The target is an LHH domain-containing protein from Streptococcus, and the sequence used here may be a single domain of it: MIEGLKTVAEAVKPVVNEVGKRAIDAFEKPIDSDKRLEAASDNKTTFRYDGLSKPQEFLAQAQGFPKEIAKDIYNSQELKHYMDIGMRAVQFGQKENGEPRFCLIPKDLSFDRVVDSQGRTNAERLQSGLLPIKDGQPLEVHHIGQKNGGHYALLTKEEHIKNGNKEMLHKPGKSDVDHSLDFARDKRSITKVLMEEQV

Its binding site is mostly helical, a stretch of hydrophobic side chains with a few charged ones among them. The starting design is a 79-residue minibinder: MKRKYKKDFDFDPRDYDFDEDFAEAFKDLLAIIKEELEDPNSGLTEEEKEELREVLKKAAEGDYAGAIYLFFKFIRSVR

Predicted structure:
């Protein structure tokens, strides 16, 4: 369904967003006592990578995140991060088994203001196959759940890598994600869908 | 041009298993809702507050799945 029903996109009200984040905290999975001691022993932020609880998955879906993305989110901090940015999902393709593939994008992207040093708008950047700029930074692709053939989030470098976000979004250890083969095709699909939404 | 979906949810709140861990989390959720309703500086409208009162009413009636459903509907309705 690509809708004829025109809906003005609603900004997430800050107070409702904060109630939602408090509800996410209420639904946290129990932590093993030994793991709790290790996390508190002496260092910086330690993240879980074992997924959302079932109530947290339902809460994510209530927030508009597709169930396919909710199942791949590593932890509640990641979910809250997408909520804080104010992200929405766009379907850009399908997996081999027919399941939809989604990309999260910021709701508040401007497509008609000049955003780069060449005088281009984000609409013009998309026409050239480039990802949009947000807050002066090109958006980067994050592989949600670090899975090939999965879902993406478009994040600034600040949102993706800095301020502890790298550790929040990336499970330690070896990643099997192949950035070279499927990414170019997926990027073209994403930019095409984004252009179609802005017409 | 265009692009959206219109359903309450792709899930049924009765899919929750109301075990002891969920019961504790649900009690915490109800406490959060009560705090918001009692906060004079809450940014909620009167309509939004009434929606949360209905959540508490369902919970008091023992209809926990209904309470969760209404809470999730509240969260979605203002997103």
């Amino acid at each position: 369904m690509i809708e004829g029903l025109k809906t003005v996109a609603e900004a997430v009200k800050p107070v409702v967003n904060e109630v939602g984040k408090r509800a996410i905290d209420a639904f946290e999975k129990p932590i093993d006592s030994d793991k709790r001691l290790e996390a508190a022993s002496d260092n910086k932020t330690t993240f879980r990578y074992d997924g959302l609880s079932k109530p947290q998955e339902f809460l994510a879906q209530a927030q508009g995140f597709p169930k396919e993305i909710a199942k791949d989110i590593y932890n509640s901090q990641e979910l809250k991060h997408y909520m804080d940015i104010g992200m929405r999902a766009v379907q850009f393709g399908q997996k081999e088994n027919g399941e939809p593939r989604f990309c999260l994008i910021p709701k508040d992207l401007s497509f008609d203001r000049v955003v780069d040093s060449q005088g281009r708008t984000n609409a013009e950047r998309l026409q050239s196959g480039l990802l949009p700029i947000k807050d002066g930074q090109p958006l980067e692709v994050h592989h949600i759940g670090q899975k090939n053939g999965g879902h993406y989030a478009l994040l600034t470098k600040e949102e993706h890598i800095k301020n502890g976000n790298k550790e929040m979004l990336h499970k330690p250890g070896k990643s099997d994600v192949d950035h070279s083969l499927d990414f170019a095709r997926d990027k073209r699909s994403i930019t095409k869908v984004l252009m179609e939404e802005q017409v | 041009m265009k692009r959206k979906y219109k359903k309450d949810f792709d899930f049924d709140p009765r899919d929750y298993d109301f075990d002891e861990d969920f019961a504790e989390a649900f009690k915490d959720l109800l406490a959060i809702i009560k705090e918001e309703l009692e906060d004079p500086n809450s940014g909620l409208t009167e309509e939004e507050k009434e929606e949360l009162r209905e959540v508490l009413k369902k919970a008091a009636e023992g209809d926990y799945a209904g309470a969760i459903y209404l809470f999730f509907k509240f969260i979605r309705s203002v997103r």

Binder helix 2 lies against target V19, R22 and F27, while helix 4 reaches from target V16 across to L59 and A62. A loop near the binder's N-terminus covers target P55, F58, Q61 and A62.

Each mutant makes one swap in the incumbent, the best design so far. All structures and binding effects here are computed predictions, not measurements.

## Mutant 1: D15Y

Introducing D15Y into the binder lowers its predicted affinity. D15 sits in the N-terminal loop and makes no consistent contact with the target. With tyrosine there, the complex has no reliable pose, so contacts cannot explain the loss. Perhaps the small, charged aspartate helps shape the loop.

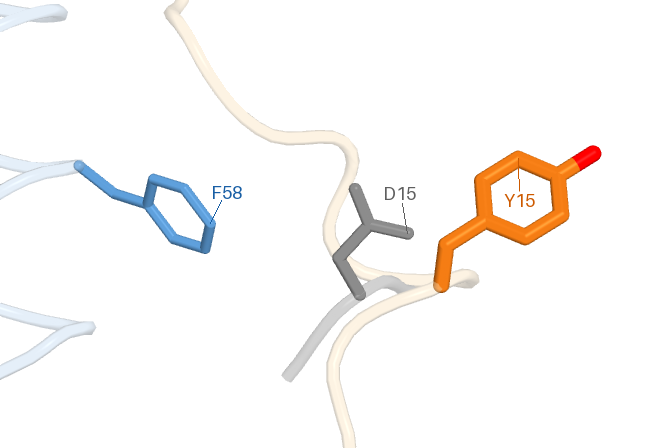
D15Y overlaid on the earlier pose near target F58, with the old side chain in gray, the new one in orange and the target in blue. Dashes in these pictures mark polar contacts in a single prediction; a bond that most other predictions lack is treated as absent in the text.

## Mutant 2: A25V

The binder with A25V is a weaker predicted hit than the incumbent. A25, on helix 2, rests against target F27, and the valine mutant cannot be placed with confidence. Valine branches right beside the backbone, which may crowd this spot and generally suits a helix less well than alanine.

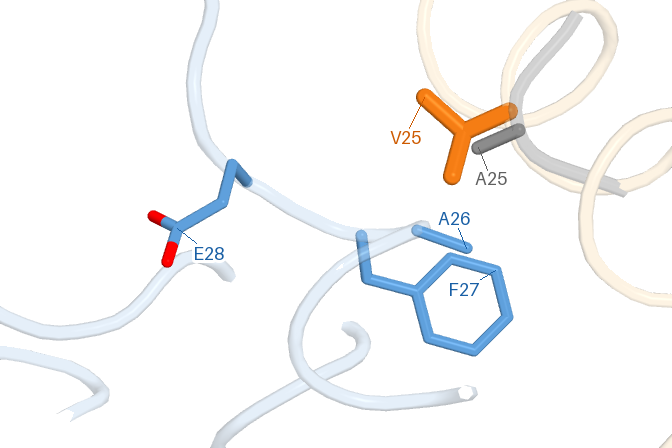
A25V with target A26, F27 and E28.

## Mutant 3: D28F

Given D28F, the mutant is expected to fall short of the incumbent in binding. D28, also on helix 2, only grazes target A26, and phenylalanine leaves the binding mode uncertain. A large hydrophobic ring may find too little to cover here to justify losing a water-friendly charge.

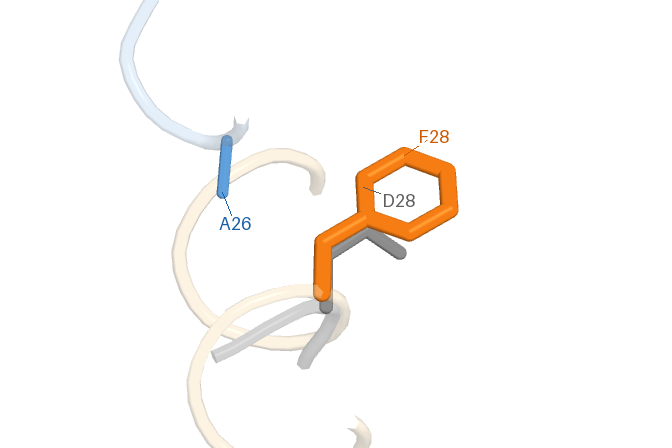
D28F beside target A26.

## Mutant 4: Y16T

Y16T renders the modeled binder less sticky toward the target. The loop tyrosine lies against target P55 and F58, whereas the threonine mutant finds no convincing pose. Threonine is short and partly polar, so it probably cannot cover those two nonpolar side chains.

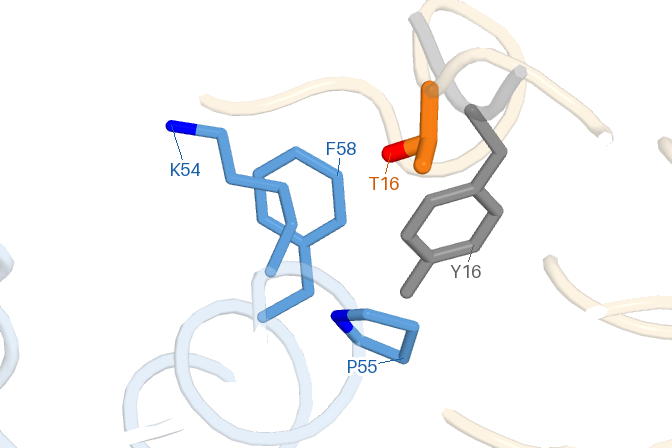
Y16T overlaid on the earlier pose, with target K54, P55 and F58.

## Mutant 5: F74D

With F74D in place, the target is predicted to be engaged worse than by the incumbent. F74, on helix 4, makes a hydrophobic contact with target V16. No dependable pose emerges for the aspartate mutant, plausibly because a charge pays heavily for leaving water to sit beside a valine.

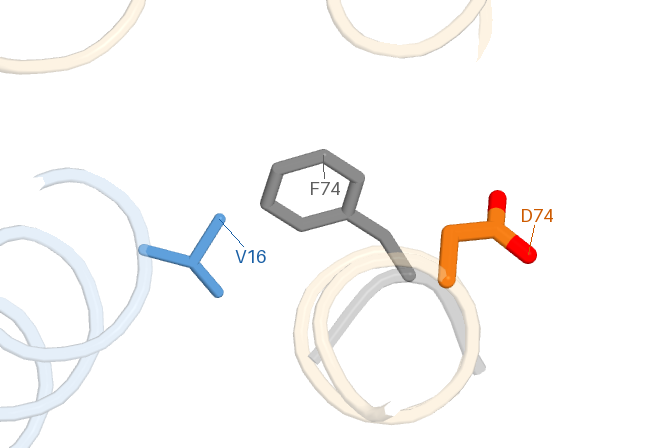
D74 from the F74D swap overlaid on the earlier pose, with target V16.

## Mutant 6: D21K

Introducing D21K decreases the binder's computed affinity. D21, on helix 2, just brushes target P30, and after the charge reversal the binder's placement is unclear. So faint a contact explains little. One possibility is that aspartate stabilizes the start of the helix, where negative charge is generally favorable.

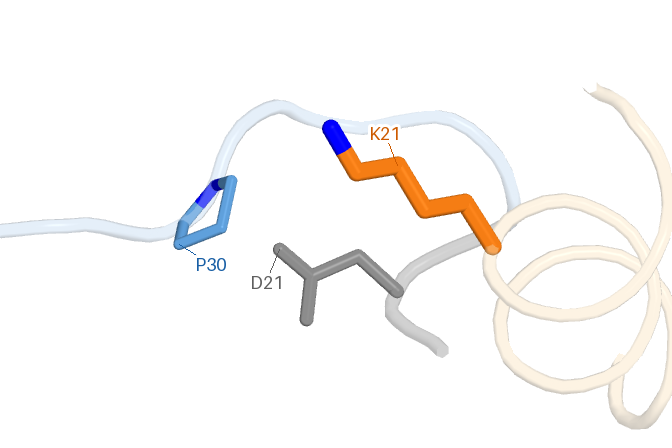
D21K overlaid on the earlier pose, with target P30.

## Mutant 7: F11L

The binder with F11L comes out as a weaker predicted hit. From the N-terminal loop, F11 leans on target F58 and Q61. Leucine keeps the position hydrophobic but yields no trustworthy pose, suggesting that the ring's reach or flat face matters.

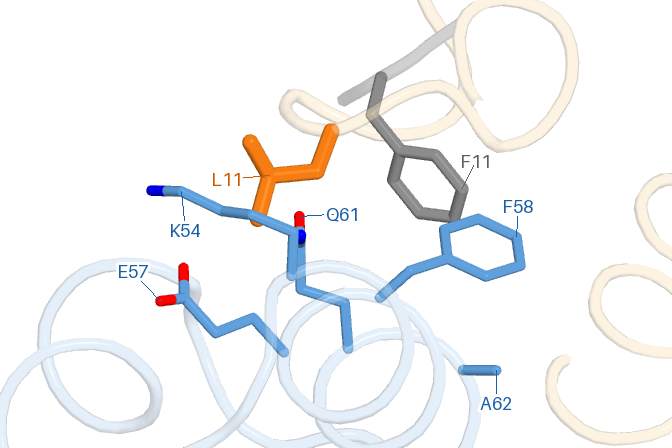
F11L with target K54, E57, F58, Q61 and A62.

## Mutant 8: L44V

Given L44V, the mutant is expected to bind less well than the incumbent. L44 sits in the loop between helices 2 and 3 and touches target V15. The valine mutant has no well-defined pose; being a carbon shorter, its side chain may struggle to reach that partner.

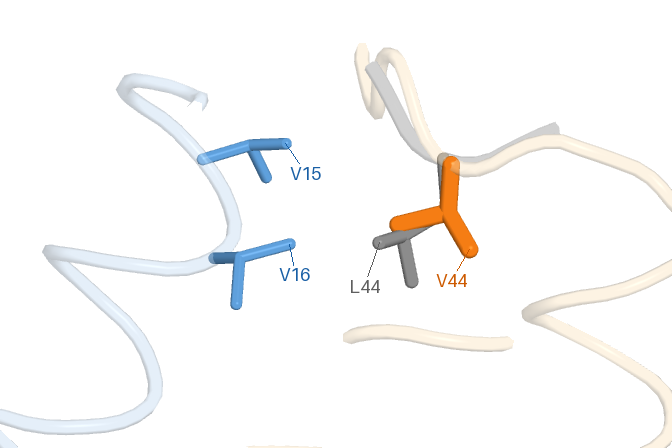
L44V overlaid on the earlier pose, with target V15 and V16.

## Mutant 9: E36D

With E36D in place, predicted engagement of the target is worse. E36, on helix 2, does two jobs, lying against target V19 and forming a salt bridge with target R22. Aspartate preserves the charge, yet the pose becomes uncertain, which points to glutamate's extra length or its greater comfort in a helix.

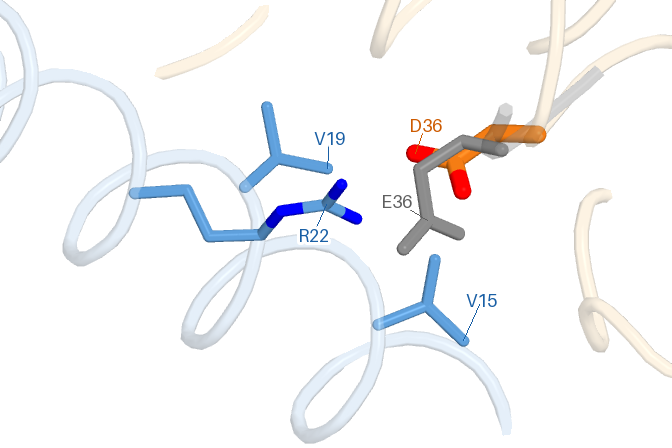
E36D with target V15, V19 and R22.

## Mutant 10: Y16L

Y16L makes the modeled binder stickier toward the target. Leucine keeps the tyrosine's contacts with target P55 and F58 and adds K54. On helix 4, binder F71 picks up target L59, F74 picks up target V19, and the I75 backbone hydrogen-bonds to target Q63, although binder V78 leaves target V16.

Set beside the threonine result, this suggests that position 16 needs enough hydrophobic bulk but no aromatic ring. Y16L is carried forward.

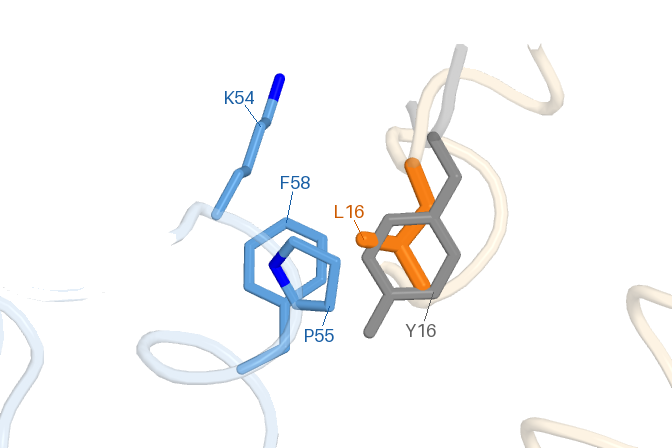
Y16L with target K54, P55 and F58.

## Mutant 11: L44W

Introducing L44W leaves predicted affinity about unchanged. Where leucine touches target V15, tryptophan spreads across V15, V16 and V19, and the pose shifts. Binder V78 and R79 gain contacts with target V16 and Q63, but binder F71, F72 and F74 lose theirs with target L59, A62 and V16, respectively. The gains and losses appear to cancel, and the incumbent keeps L44.

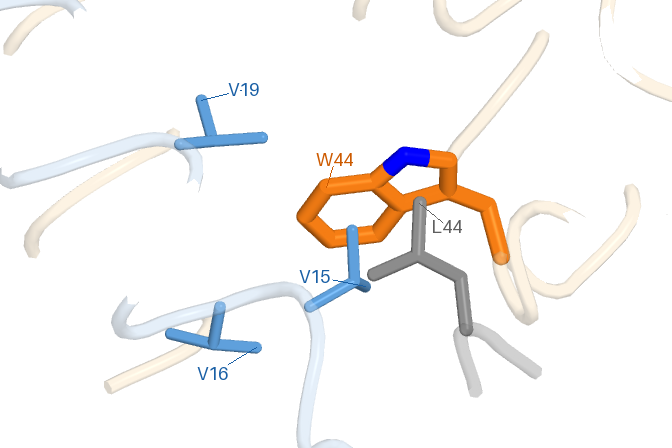
L44W with target V15, V16 and V19.

## Mutant 12: A25S

The binder with A25S is a far stronger predicted hit than the incumbent. Serine still sits against target F27, as alanine does, and adds a hydrogen bond to the backbone of target A26. Binder I75 and S77 give up hydrogen bonds to target Q63.

The likely advantage is that serine, unlike valine, stays small while offering a hydroxyl to a nearby backbone partner. A25S joins Y16L in the incumbent.

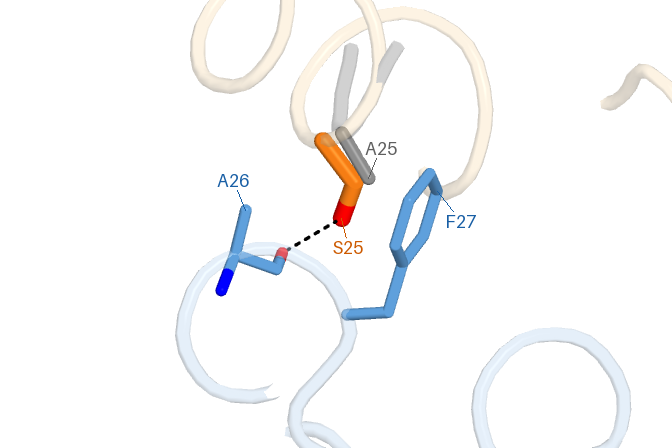
A25S with target A26 and F27.

## Mutant 13: F72V

Given F72V, the mutant is expected to fall short of the incumbent in binding. F72, on helix 4, spans target F58, L59 and A62, while valine reaches only A62. Its neighbors I68, F74 and I75 also lose contact with target F27, V19 and L59, respectively, as though the ring helps seat the helix. A new salt bridge from binder D10 to target K67 and a contact from binder D21 to target P30 do not make up the difference.

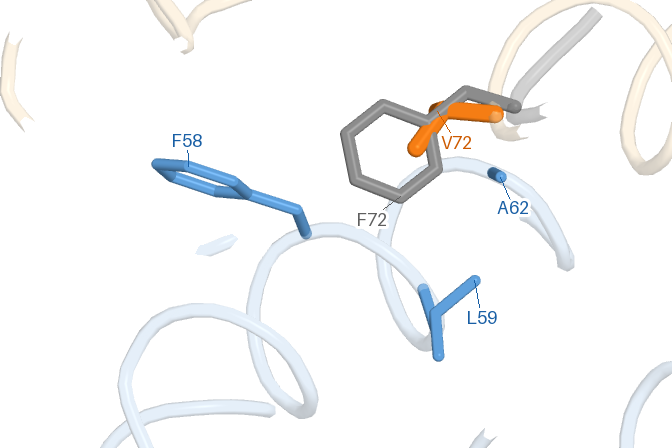
F72V with target F58, L59 and A62.

## Mutant 14: L29R

L29R renders the modeled binder far less sticky. L29, on helix 2, nestles against target A23 and F27, and with arginine there is no credible pose. The probable cause is a long, charged side chain forced into a nonpolar part of the interface.

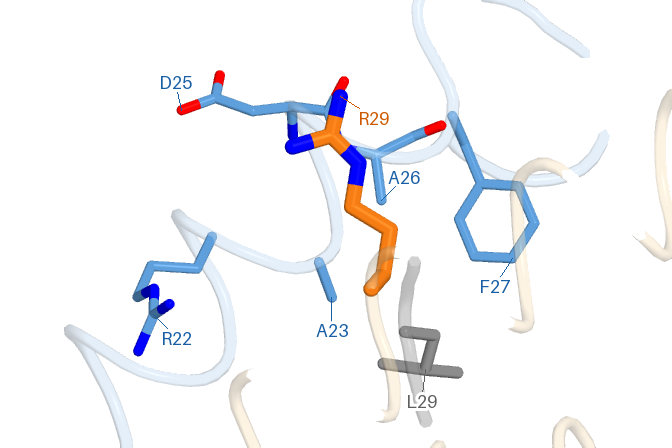
L29R overlaid on the earlier pose, with target R22, A23, D25, A26 and F27.

## Mutant 15: I68M

With I68M in place, the target is predicted to be engaged better than by the incumbent. Both side chains reach from helix 4 to target F27. Elsewhere, binder D21 settles against target P30, while binder F22 and R76 let go of target P55 and A62. These contacts offer no clear explanation, though flexible, unbranched methionine may fit the ring more closely. I68M is carried forward.

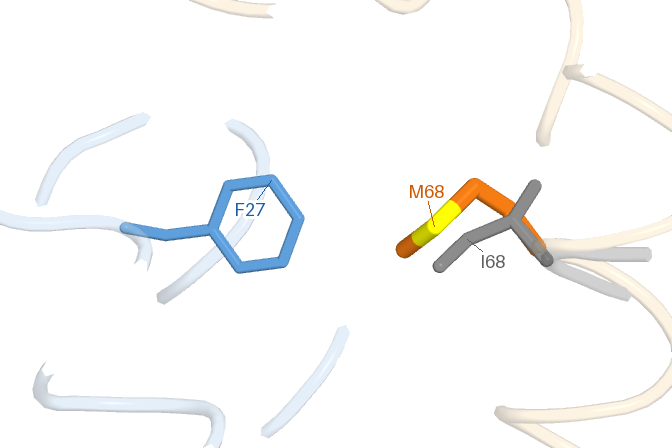
I68M beside target F27.

## Mutant 16: F9Y

Introducing F9Y sharply decreases predicted affinity. F9, in the N-terminal loop, rests on target A62, but tyrosine only skims target Q61. Binder R76 regains target A62, and the binder's G43 backbone loses a hydrogen bond to target K13. The added hydroxyl may be too bulky or too polar for the place the ring occupied.

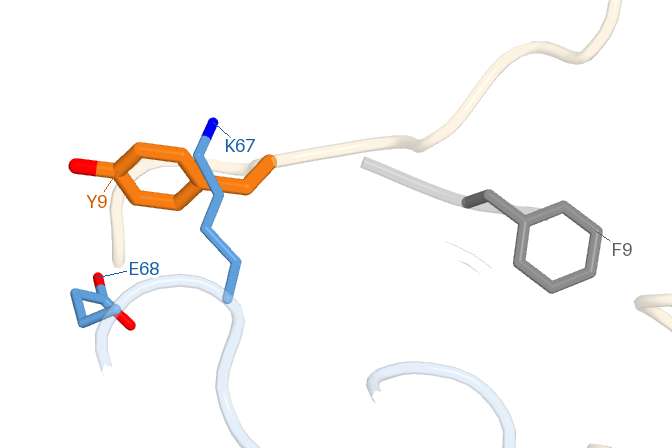
F9Y with target K67 and E68, the old binder overlaid on the new pose.

## Mutant 17: F9H

The binder with F9H is a far weaker predicted hit than the incumbent. Histidine loses the contact with target A62 and finds no lasting replacement, even as binder E36 regains its salt bridge to target R22. Since a larger and a smaller ring both fare badly, added polarity is the likelier common cause.

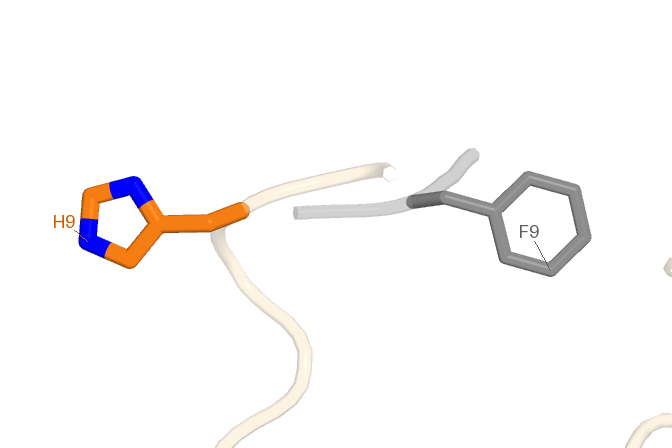
F9H, with the old binder overlaid on the new pose and no target residue close enough to draw.

## What this target wants

The best design overall is Y16L/A25S/I68M, which has a confidently modeled interface and is predicted to bind far better than the start. Its sequence is: MKRKYKKDFDFDPRDLDFDEDFAESFKDLLAIIKEELEDPNSGLTEEEKEELREVLKKAAEGDYAGAMYLFFKFIRSVR

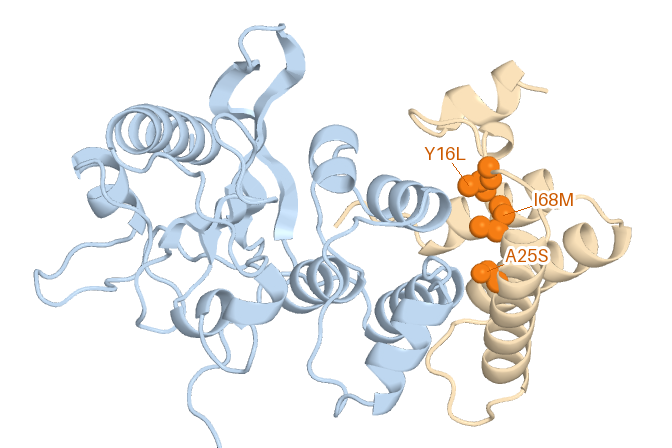
The final complex, with the target in pale blue, the binder in pale orange and the side chains of Y16L/A25S/I68M as orange spheres.

The predictions favor broad hydrophobic coverage of the target's helices. Over target P55, F58, L59 and A62, that means phenylalanines at binder positions 9, 11 and 72 and leucine at 16. Around target F27, they favor leucine at 29, methionine at 68 and a small serine at 25 that can hydrogen-bond to the backbone of target A26. Target V15, V16 and V19 are covered by binder L44, F71 and F74, with tryptophan tolerated at 44 for no predicted gain.

Polar contacts complete the final model: binder E35 and E48, neither tested by a swap, form salt bridges with target R22 and K13. Glutamate is favored over aspartate at binder position 36.

The predictions argue against putting charge at binder positions 29 or 74, a polar ring at 9, or valine at 25, 44 or 72. They also urge care with residues that look idle, since the swaps tried at binder D15, D21 and D28 all weaken predicted binding despite how little those residues touch the target in the starting design.